Biochemist: An arginine, next to a phenylalanine on a helix, stands out at this site on Streptococcus guanine deaminase.

The target sequence is: MDNEYMQKAIEEAYEGIKKGDGGPFGAVVVKDGKIIASGHNMVLAHHDPTAHGEVTAIRAACQMLSTYDLSGTSLFTTGEPCPMCLAACLWANIDKVYYGCTIADNAMIGFRDQRFDELMGGRKNLPEDYLVQLGHDDCLKLFKDYQNMQHNLY

The starting minibinder, 86 residues long, is: SRRAELSALVRRLVGQMYAVQRKLDVEDRKGDALMAQWRAVPDKGSPEGMSLIMQTIAVLQKMQRLVQRHMKLFYRLAAAKEERDQ

Co-folded model of the target and the binder:
Amino acid sequence: MDNEYMQKAIEEAYEGIKKGDGGPFGAVVVKDGKIIASGHNMVLAHHDPTAHGEVTAIRAACQMLSTYDLSGTSLFTTGEPCPMCLAACLWANIDKVYYGCTIADNAMIGFRDQRFDELMGGRKNLPEDYLVQLGHDDCLKLFKDYQNMQHNLY
Amino acid sequence: SRRAELSALVRRLVGQMYAVQRKLDVEDRKGDALMAQWRAVPDKGSPEGMSLIMQTIAVLQKMQRLVQRHMKLFYRLAAAKEERDQ
């Protein structure tokens, strides 16, 4: 069950890069065993530096449920949330976050989120089971495919 | 012809992508060095520690702009190649 949600997040990321909407990041919000919203990086498409996959999915979930409170939900995202997206999850009261690639893995595709995280003091005070890795190999394949798309062009 | 125009565009975009990547590599190395120096400062609130933070933020901001430019060029290149090769 949990792996199927990450697969949908990966599919969302592939949709985004196929359309040229932004970087290779996708996310889904799950409530009561159902995906209630999904999103992918829209930074280029929306000219919005905050339109990461997580933020896009959170906004869609809030619209779906007509609320700002996502208590009782989990978020599945292909890349570990940057400090902005992690804070967005906390503001939304999301119960648990599952991520594939680590914040350090983002460097493979040119995203240096790890430096932001380090400068902000890291995430040592989060509950151990709040931010959990799942599906790393499949999400890493997504990043490698994106990287290869670039290499195949030049 | 249209094909010749697209071939010229592809060539230009490839050159621009290489140029952006070279700038990214330079800034990435600067960032790594600054972070290593910052980690080594005993008092992060000292003038030395604060100066290193400010320099690191400047590198991060420049890299963010370069990454966005690289990504835009990538998608423009993909589209141009697809149209040319149809």
């Amino acid at each position: 069950m949990d792996n199927e949600y990450m697969q949908k997040a990966i599919e969302e990321a592939y949709e985004g890069i196929k359309k040229g909407d932004g970087g290779p990041f996708g996310a889904v919000v799950v409530k009561d065993g159902k995906i209630i919203a999904s999103g992918h990086n829209m930074v280029l498409a929306h000219h919005d530096p905050t339109a990461h996959g997580e933020v896009t999915a959170i906004r869609a979930a809030c619209q779906m449920l007509s609320t700002y409170d996502l208590s009782g939900t989990s978020l599945f995202t292909t890349g570990e949330p940057c400090p902005m997206c992690l804070a967005a999850c906390l503001w939304a009261n999301i119960d648990k976050v599952y991520y594939g690639c680590t914040i350090a893995d983002n460097a493979m595709i040119g995203f240096r989120d790890q430096r932001f995280d380090e400068l902000m003091g890291g995430r040592k005070n989060l509950p151990e089971d709040y931010l959990v890795q799942l599906g790393h190999d499949d999400c890493l394949k997504l990043f490698k495919d994106y990287q290869n798309m670039q290499h195949n062009l030049y | 012809s249209r094909r010749a125009e697209l071939s010229a565009l592809v060539r230009r975009l490839v050159g621009q992508m290489y140029a952006v990547q070279r700038k990214l590599d330079v800034e990435d190395r600067k960032g790594d060095a600054l972070m290593a120096q910052w980690r080594a400062v005993p008092d992060k609130g000292s003038p030395e520690g604060m100066s290193l933070i400010m320099q690191t933020i400047a590198v991060l901001q420049k890299m963010q702009r370069l990454v966005q430019r690289h990504m835009k060029l990538f998608y423009r290149l993909a589209a141009a190649k697809e149209e040319r090769d149809q």

Structural biologist: All the structures and binding changes we discuss come from computation, not laboratory measurement.

Biochemist: Does mutating the binder's methionine 63 to glutamate and glutamine 68 to tyrosine give the target a stronger partner?

Structural biologist: Yes, a far stronger one is predicted. The starting binder has no reliable placement. Now, on its second helix, Glu63 forms a salt bridge with target Arg115, while Tyr68 hydrogen-bonds to target Asn41 and lies against Val43, Leu44 and Phe111. Charge pairing and aromatic packing may both help. This becomes the baseline, the best design so far, which each round builds on and is compared with.

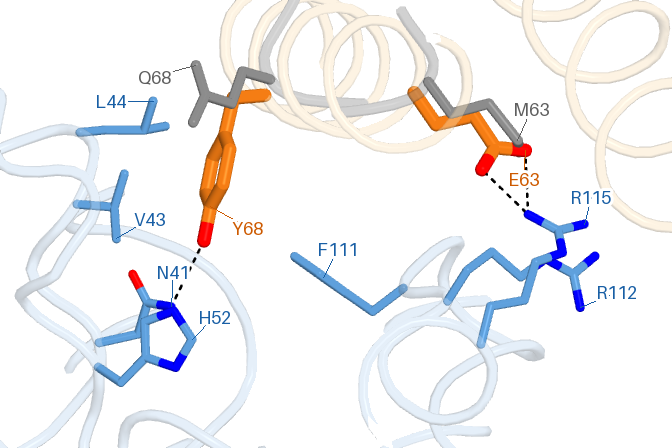
Glutamine 68 to tyrosine and methionine 63 to glutamate, with old side chains gray, new ones orange, and target residues, including Asn41 and Arg115, blue. Here and below, any dashes link polar atoms that lie close in one sampled model; a bond that most other predictions lack is treated as absent in the text.

Biochemist: Is glycine 31 to tryptophan, with tryptophan 38 to leucine, favourable or unfavourable?

Structural biologist: Unfavourable in the prediction, so the baseline stays. Binder Gly31 only grazes target Arg115, whereas tryptophan covers Arg115 and Leu119. However, binder Asp32 loses its bridge to that arginine, and Leu38 gives up tryptophan's contacts with target Glu118 and Leu119. Either loss could matter.

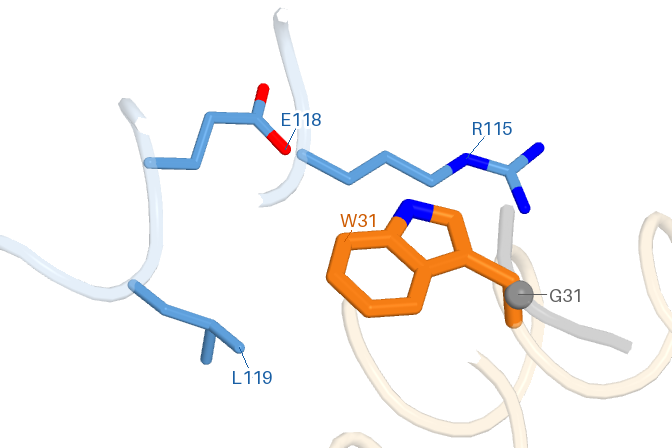
Glycine 31 to tryptophan, beside target Arg115, Glu118 and Leu119.

Biochemist: For tighter binding, is glycine 31 to tyrosine plus leucine 77 to tryptophan worth synthesizing?

Structural biologist: No, it is expected to bind worse. Binder position 77 trades target Tyr154 for Asn152. The new Tyr31 meets target Arg115, which loses a backbone hydrogen bond with binder Asp28 and its bridge to Asp32. Both rounds with a large ring at 31 show these losses, suggesting crowding.

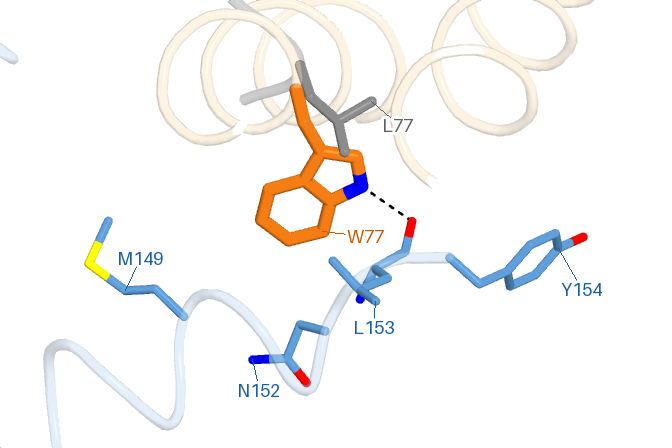
Leucine 77 to tryptophan, near target Asn152, Leu153 and Tyr154.

Biochemist: What happens to binding with glutamine 21 to aspartate and methionine 35 to glutamate?

Structural biologist: Predicted binding stays put, so neither is kept. Binder Asp21 turns a faint contact with target Tyr154 into a hydrogen bond. Binder Glu35 replaces methionine's packing with a salt bridge to target Arg115, but sits near the similarly charged Glu118. Binder Asp28 also loses its bonds to that arginine, so gains and losses may cancel.

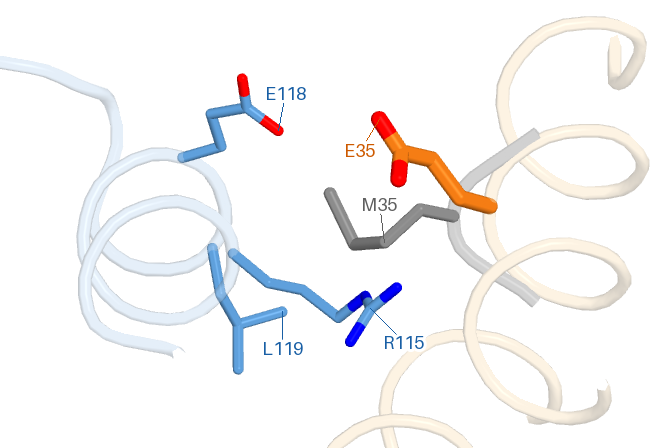
Methionine 35 to glutamate, beside target Arg115, Glu118 and Leu119.

Biochemist: Do methionine 71 to glutamine and phenylalanine 74 to tyrosine make a stronger partner?

Structural biologist: No, a far weaker one, as modelled. In the baseline, binder Met71 nestles against target Gly22, Gly23, Leu44 and Phe111, and binder Phe74 against target Tyr146, Met149, Gln150 and Leu153. Added polarity may suit these largely nonpolar patches poorly, but the variant cannot be placed reliably, and neither mutation can be blamed alone.

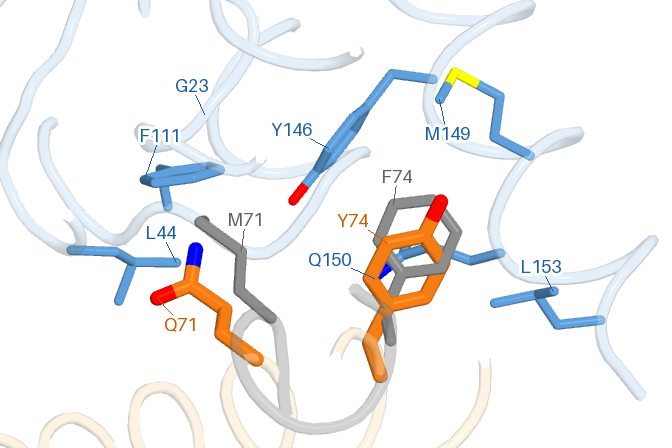
Phenylalanine 74 to tyrosine and methionine 71 to glutamine, with target Leu44, Phe111, Tyr146 and Leu153.

Biochemist: Would you call glutamine 64 to methionine with phenylalanine 74 to tryptophan favourable?

Structural biologist: It is computed to be unfavourable. Binder Met64 sits more fully against target Phe111, and binder Trp74 keeps phenylalanine's neighbours while hydrogen-bonding to the target's Met149 backbone. Those gains don't explain the decline, though binder Tyr68 does lose its bond to target Asn41.

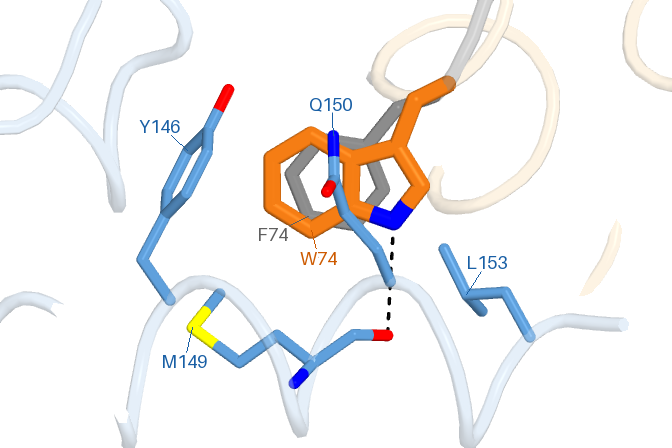
Phenylalanine 74 to tryptophan, among target Tyr146, Met149, Gln150 and Leu153.

Biochemist: Is leucine 60 to tyrosine plus tyrosine 75 to histidine worth making?

Structural biologist: No, predicted binding is worse. Binder Tyr60 gains a hydrogen bond to target Asp113 but leaves Arg115. The smaller His75 loses tyrosine's contact with target Leu44 and its bond to the Gly22 backbone. Binder Tyr68 and Met71 shed contacts too, so that whole patch may loosen.

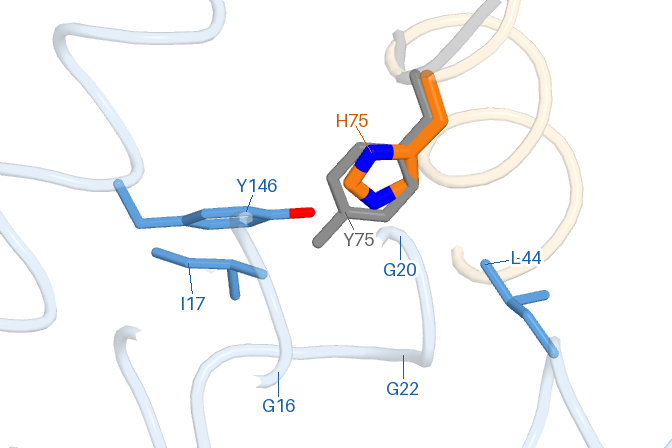
Tyrosine 75 to histidine, near target Ile17, Gly20, Gly22 and Leu44.

Biochemist: Suppose the mutation is leucine 24 to phenylalanine. What happens?

Structural biologist: Predicted binding increases. Leucine, on the binder's first helix, makes no consistent contact, whereas phenylalanine reaches target Gly110 and Arg112. A flat ring plausibly suits glycine's exposed backbone and arginine's long side chain. This mutation comes alone, so it earns the credit, and it joins the baseline.

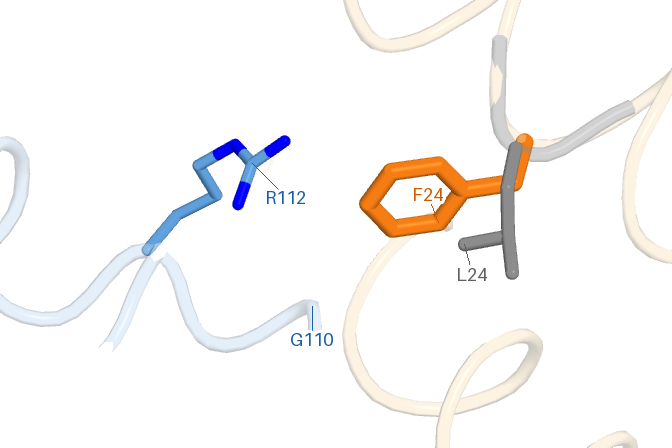
Leucine 24 to phenylalanine, beside target Gly110 and Arg112.

Biochemist: Does the target get a stronger partner from tyrosine 18 to aspartate and leucine 77 to alanine?

Structural biologist: Yes, according to the prediction, and both enter the baseline. Binder Asp18 stays against target Tyr154 and adds a hydrogen bond to it. Binder Ala77 releases that tyrosine but keeps target Leu153, which gains binder Val14 and Met17 as neighbours while losing a bond from Lys81. Smaller side chains may let the target's tail settle better.

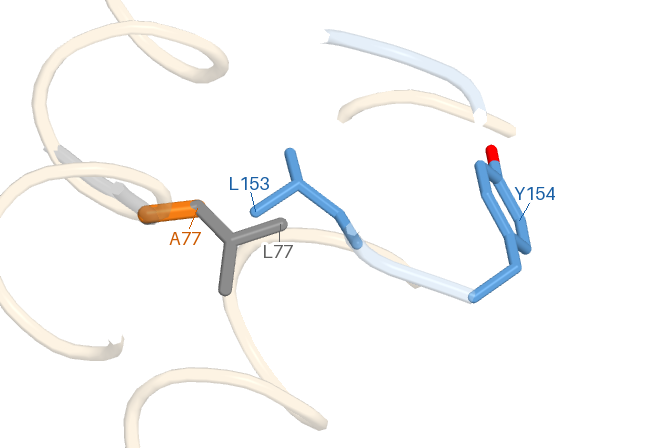
Leucine 77 to alanine, beside target Leu153 and Tyr154.

Biochemist: Favourable or unfavourable: phenylalanine 24 to glutamine with aspartate 28 to glutamate?

Structural biologist: Unfavourable, as computed. Binder Gln24 merely brushes target Gly110 and loses Arg112. Binder Glu28 keeps the salt bridge to target Arg112 but not the one to Arg115. That fits the ring being useful, though either mutation could contribute.

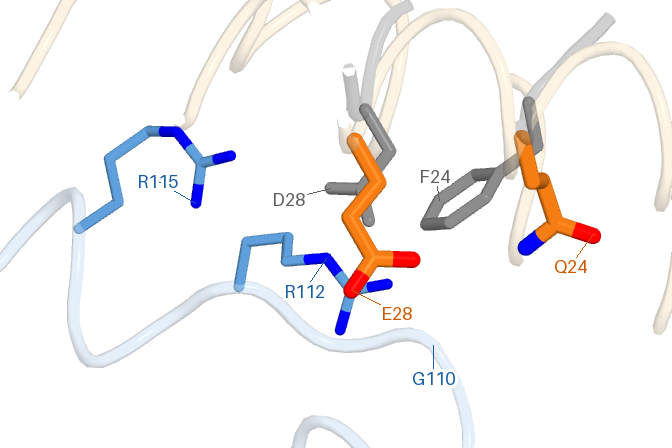
Aspartate 28 to glutamate and phenylalanine 24 to glutamine, with target Gly110, Arg112 and Arg115.

Biochemist: Would glycine 31 to alanine plus leucine 60 to phenylalanine merit synthesis?

Structural biologist: Probably not; modelled binding looks unchanged, and the baseline stands. Binder Ala31 adds a methyl group against target Arg115, while binder Phe60 trades that arginine for target Arg112 and keeps Phe116. Binder Tyr68 loses its hydrogen bond, perhaps offsetting any gain.

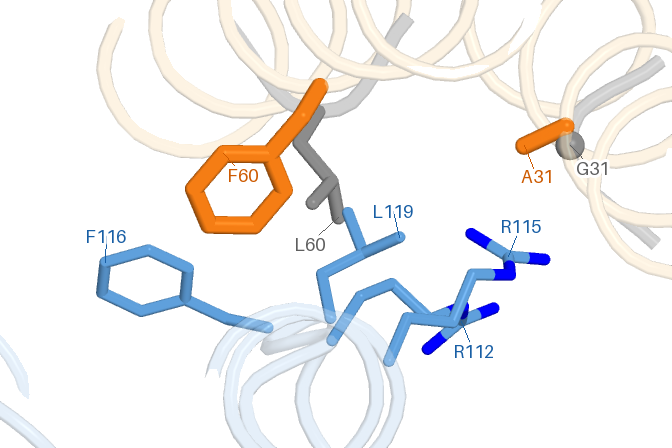
Leucine 60 to phenylalanine and glycine 31 to alanine, near target Arg112, Arg115 and Phe116.

Biochemist: What does histidine 70 to lysine do to binding?

Structural biologist: It is expected to stay level, so histidine remains. Either side chain only skims target Gln150, which presumably leaves little to gain or lose.

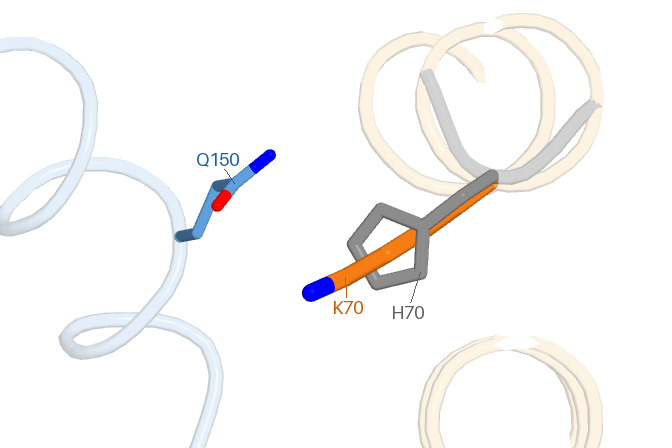
Histidine 70 to lysine, near target Gln150.

Biochemist: Do methionine 17 to arginine and valine 67 to glutamine give a stronger partner than the baseline?

Structural biologist: No, a weaker one is predicted. Binder Arg17 exchanges packing against target Leu153 for hydrogen bonds to Tyr154 and the Gln150 backbone. Binder Gln67 keeps valine's contacts and bonds to the target's Ile109 backbone. But binder Phe24, Tyr68 and Met71 all lose contacts, and the new bonds may not repay taking polar groups out of water.

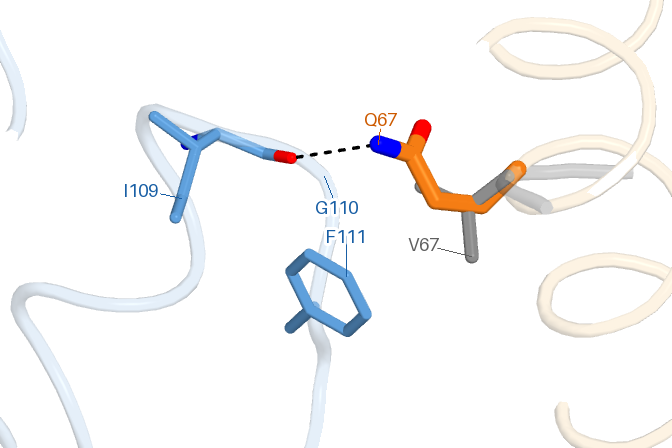
Valine 67 to glutamine, beside target Ile109, Gly110 and Phe111.

Biochemist: Is methionine 35 to glutamine with leucine 60 to tryptophan favourable or unfavourable?

Structural biologist: Neither; the prediction looks neutral, and the pair is left out. Binder Gln35 retains methionine's packing and hydrogen-bonds to target Glu118 and the Arg115 backbone. Binder Trp60 shifts from target Arg115 to Arg112, which loses contact with binder Phe24, possibly an even exchange.

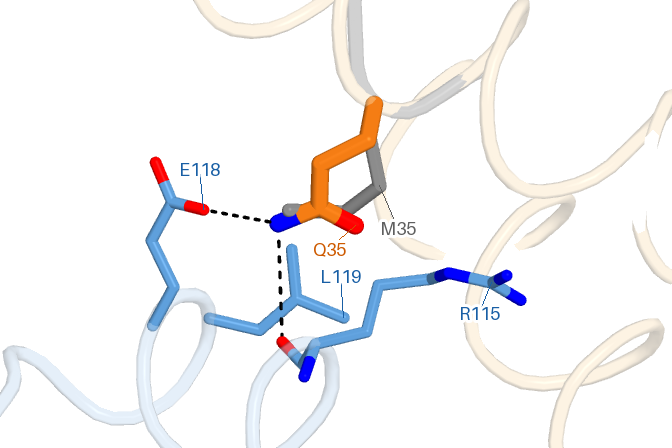
Methionine 35 to glutamine, beside target Arg115, Glu118 and Leu119.

Biochemist: Is tyrosine 68 to leucine plus tyrosine 75 to lysine worth synthesizing?

Structural biologist: No, it is expected to bind far worse. Binder Leu68 loses target Asn41 and Phe111 and scarcely reaches Val43 and Leu44. Binder Lys75 bonds to the target backbone at Gly20 instead of Gly22, and leaves Ile17 and Leu44. Between them, binder Met71 loses packing as well. The tyrosines apparently offer a combination of broad ring and hydroxyl that these replacements lack.

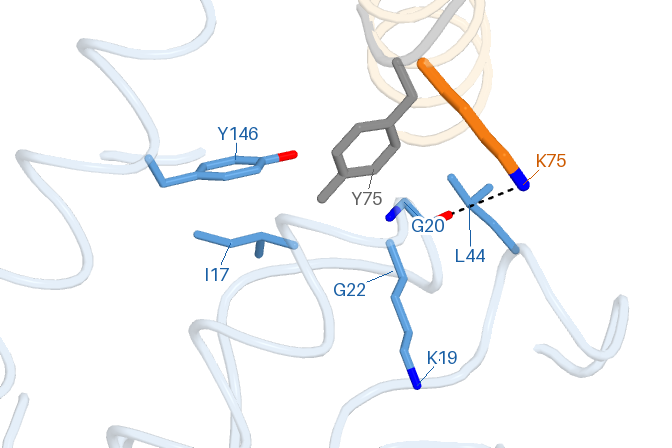
Tyrosine 75 to lysine, near target Ile17, Gly20, Gly22 and Leu44.

Biochemist: How does binding respond to aspartate 18 to lysine and leucine 60 to glutamate?

Structural biologist: Computed binding holds steady, as does the baseline. Binder Lys18 still rests on target Tyr154, without the hydrogen bond. Binder Glu60 gives up target Phe116 but forms a salt bridge with Arg115, which may compensate.

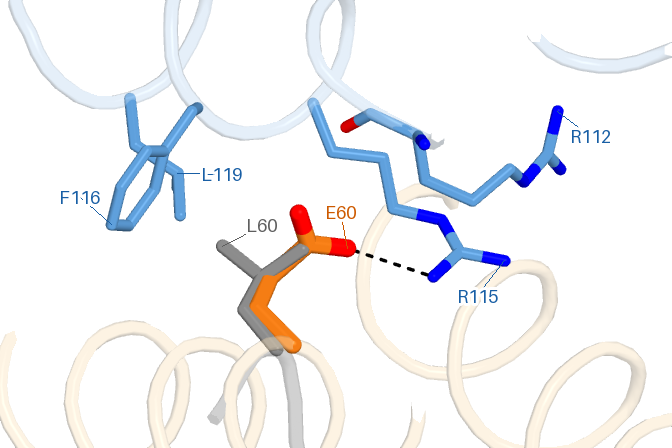
Leucine 60 to glutamate, near target Arg112, Arg115 and Phe116.

Biochemist: Would aspartate 32 to serine and tryptophan 38 to phenylalanine make a stronger partner?

Structural biologist: No, an equivalent one as modelled, so neither carries forward. Binder Ser32 holds target Arg115 by a hydrogen bond instead of a salt bridge. Binder Phe38 loses target Glu118 but keeps Leu119. Each seems to preserve enough of the original role.

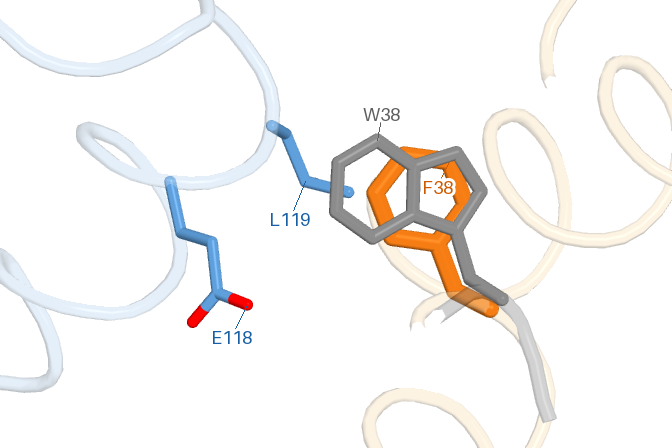
Tryptophan 38 to phenylalanine, beside target Glu118 and Leu119.

Biochemist: Is isoleucine 53 to valine with glutamate 63 to aspartate favourable?

Structural biologist: It is predicted to be neutral, leaving the baseline unchanged. Binder position 53 hardly meets target Leu119 either way, and binder Asp63 still bridges to target Arg115. Charge may matter more than length there.

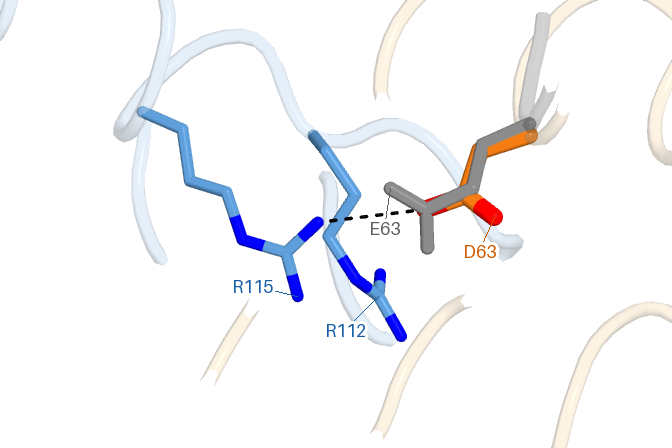
Glutamate 63 to aspartate, near target Arg112 and Arg115.

Biochemist: For tighter binding, is aspartate 32 to leucine plus tyrosine 68 to glutamate worth making?

Structural biologist: No, modelled binding is worse. Binder Leu32 touches target Arg115 but cannot pair with its charge. Binder Glu68 keeps only target Leu44, losing Asn41, Val43 and Phe111, and binder Met71 loses target Gly22 and Gly23. A carboxylate probably suits that greasy patch poorly, though the lost salt bridge may also count.

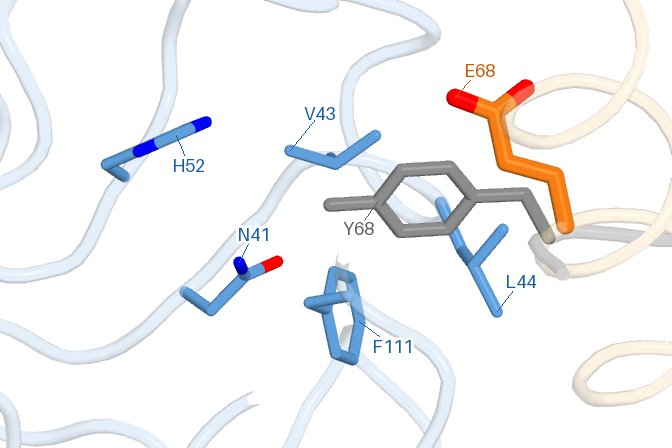
Tyrosine 68 to glutamate, near target Asn41, Val43, Leu44 and Phe111.

Biochemist: Which design ranks best overall?

Structural biologist: The one combining tyrosine 18 to aspartate, leucine 24 to phenylalanine, methionine 63 to glutamate, glutamine 68 to tyrosine and leucine 77 to alanine. Its interface is confidently modelled, and its predicted binding is far better than the starting design's.

Its sequence is: SRRAELSALVRRLVGQMDAVQRKFDVEDRKGDALMAQWRAVPDKGSPEGMSLIMQTIAVLQKEQRLVYRHMKLFYRAAAAKEERDQ

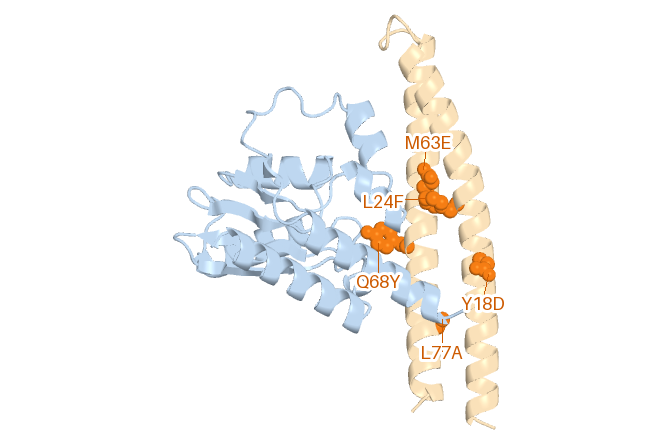
The whole final complex, with the target pale blue, the binder pale orange, and side chains that differ from the start as orange spheres.

Biochemist: So what does this target want from a binder?

Structural biologist: The predictions favour large, mostly nonpolar side chains along the binder's second helix. Its Tyr68, Met71 and Tyr75 gather around target Leu44, with the tyrosines hydrogen-bonding to target Asn41 and the Gly22 backbone, while binder Phe74 fits against the target's last helix.

They also favour acids at binder positions 28, 32 and 63 around target Arg115, although serine at 32 appears tolerable. Phenylalanine at binder 24 covers target Gly110 and Arg112, and an aromatic residue at binder 38 reaches target Leu119. Binder Asp18 and Ala77 together suit the target's tail, and binder positions 35, 60 and 70 allow some variety.

Most warnings come from paired mutations, so individual blame is uncertain. Still, the predictions argue against bulky rings at binder position 31, against added polarity at 71 and 74, against replacing the tyrosines at 68 and 75, and against gaining hydrogen bonds at the cost of existing packing.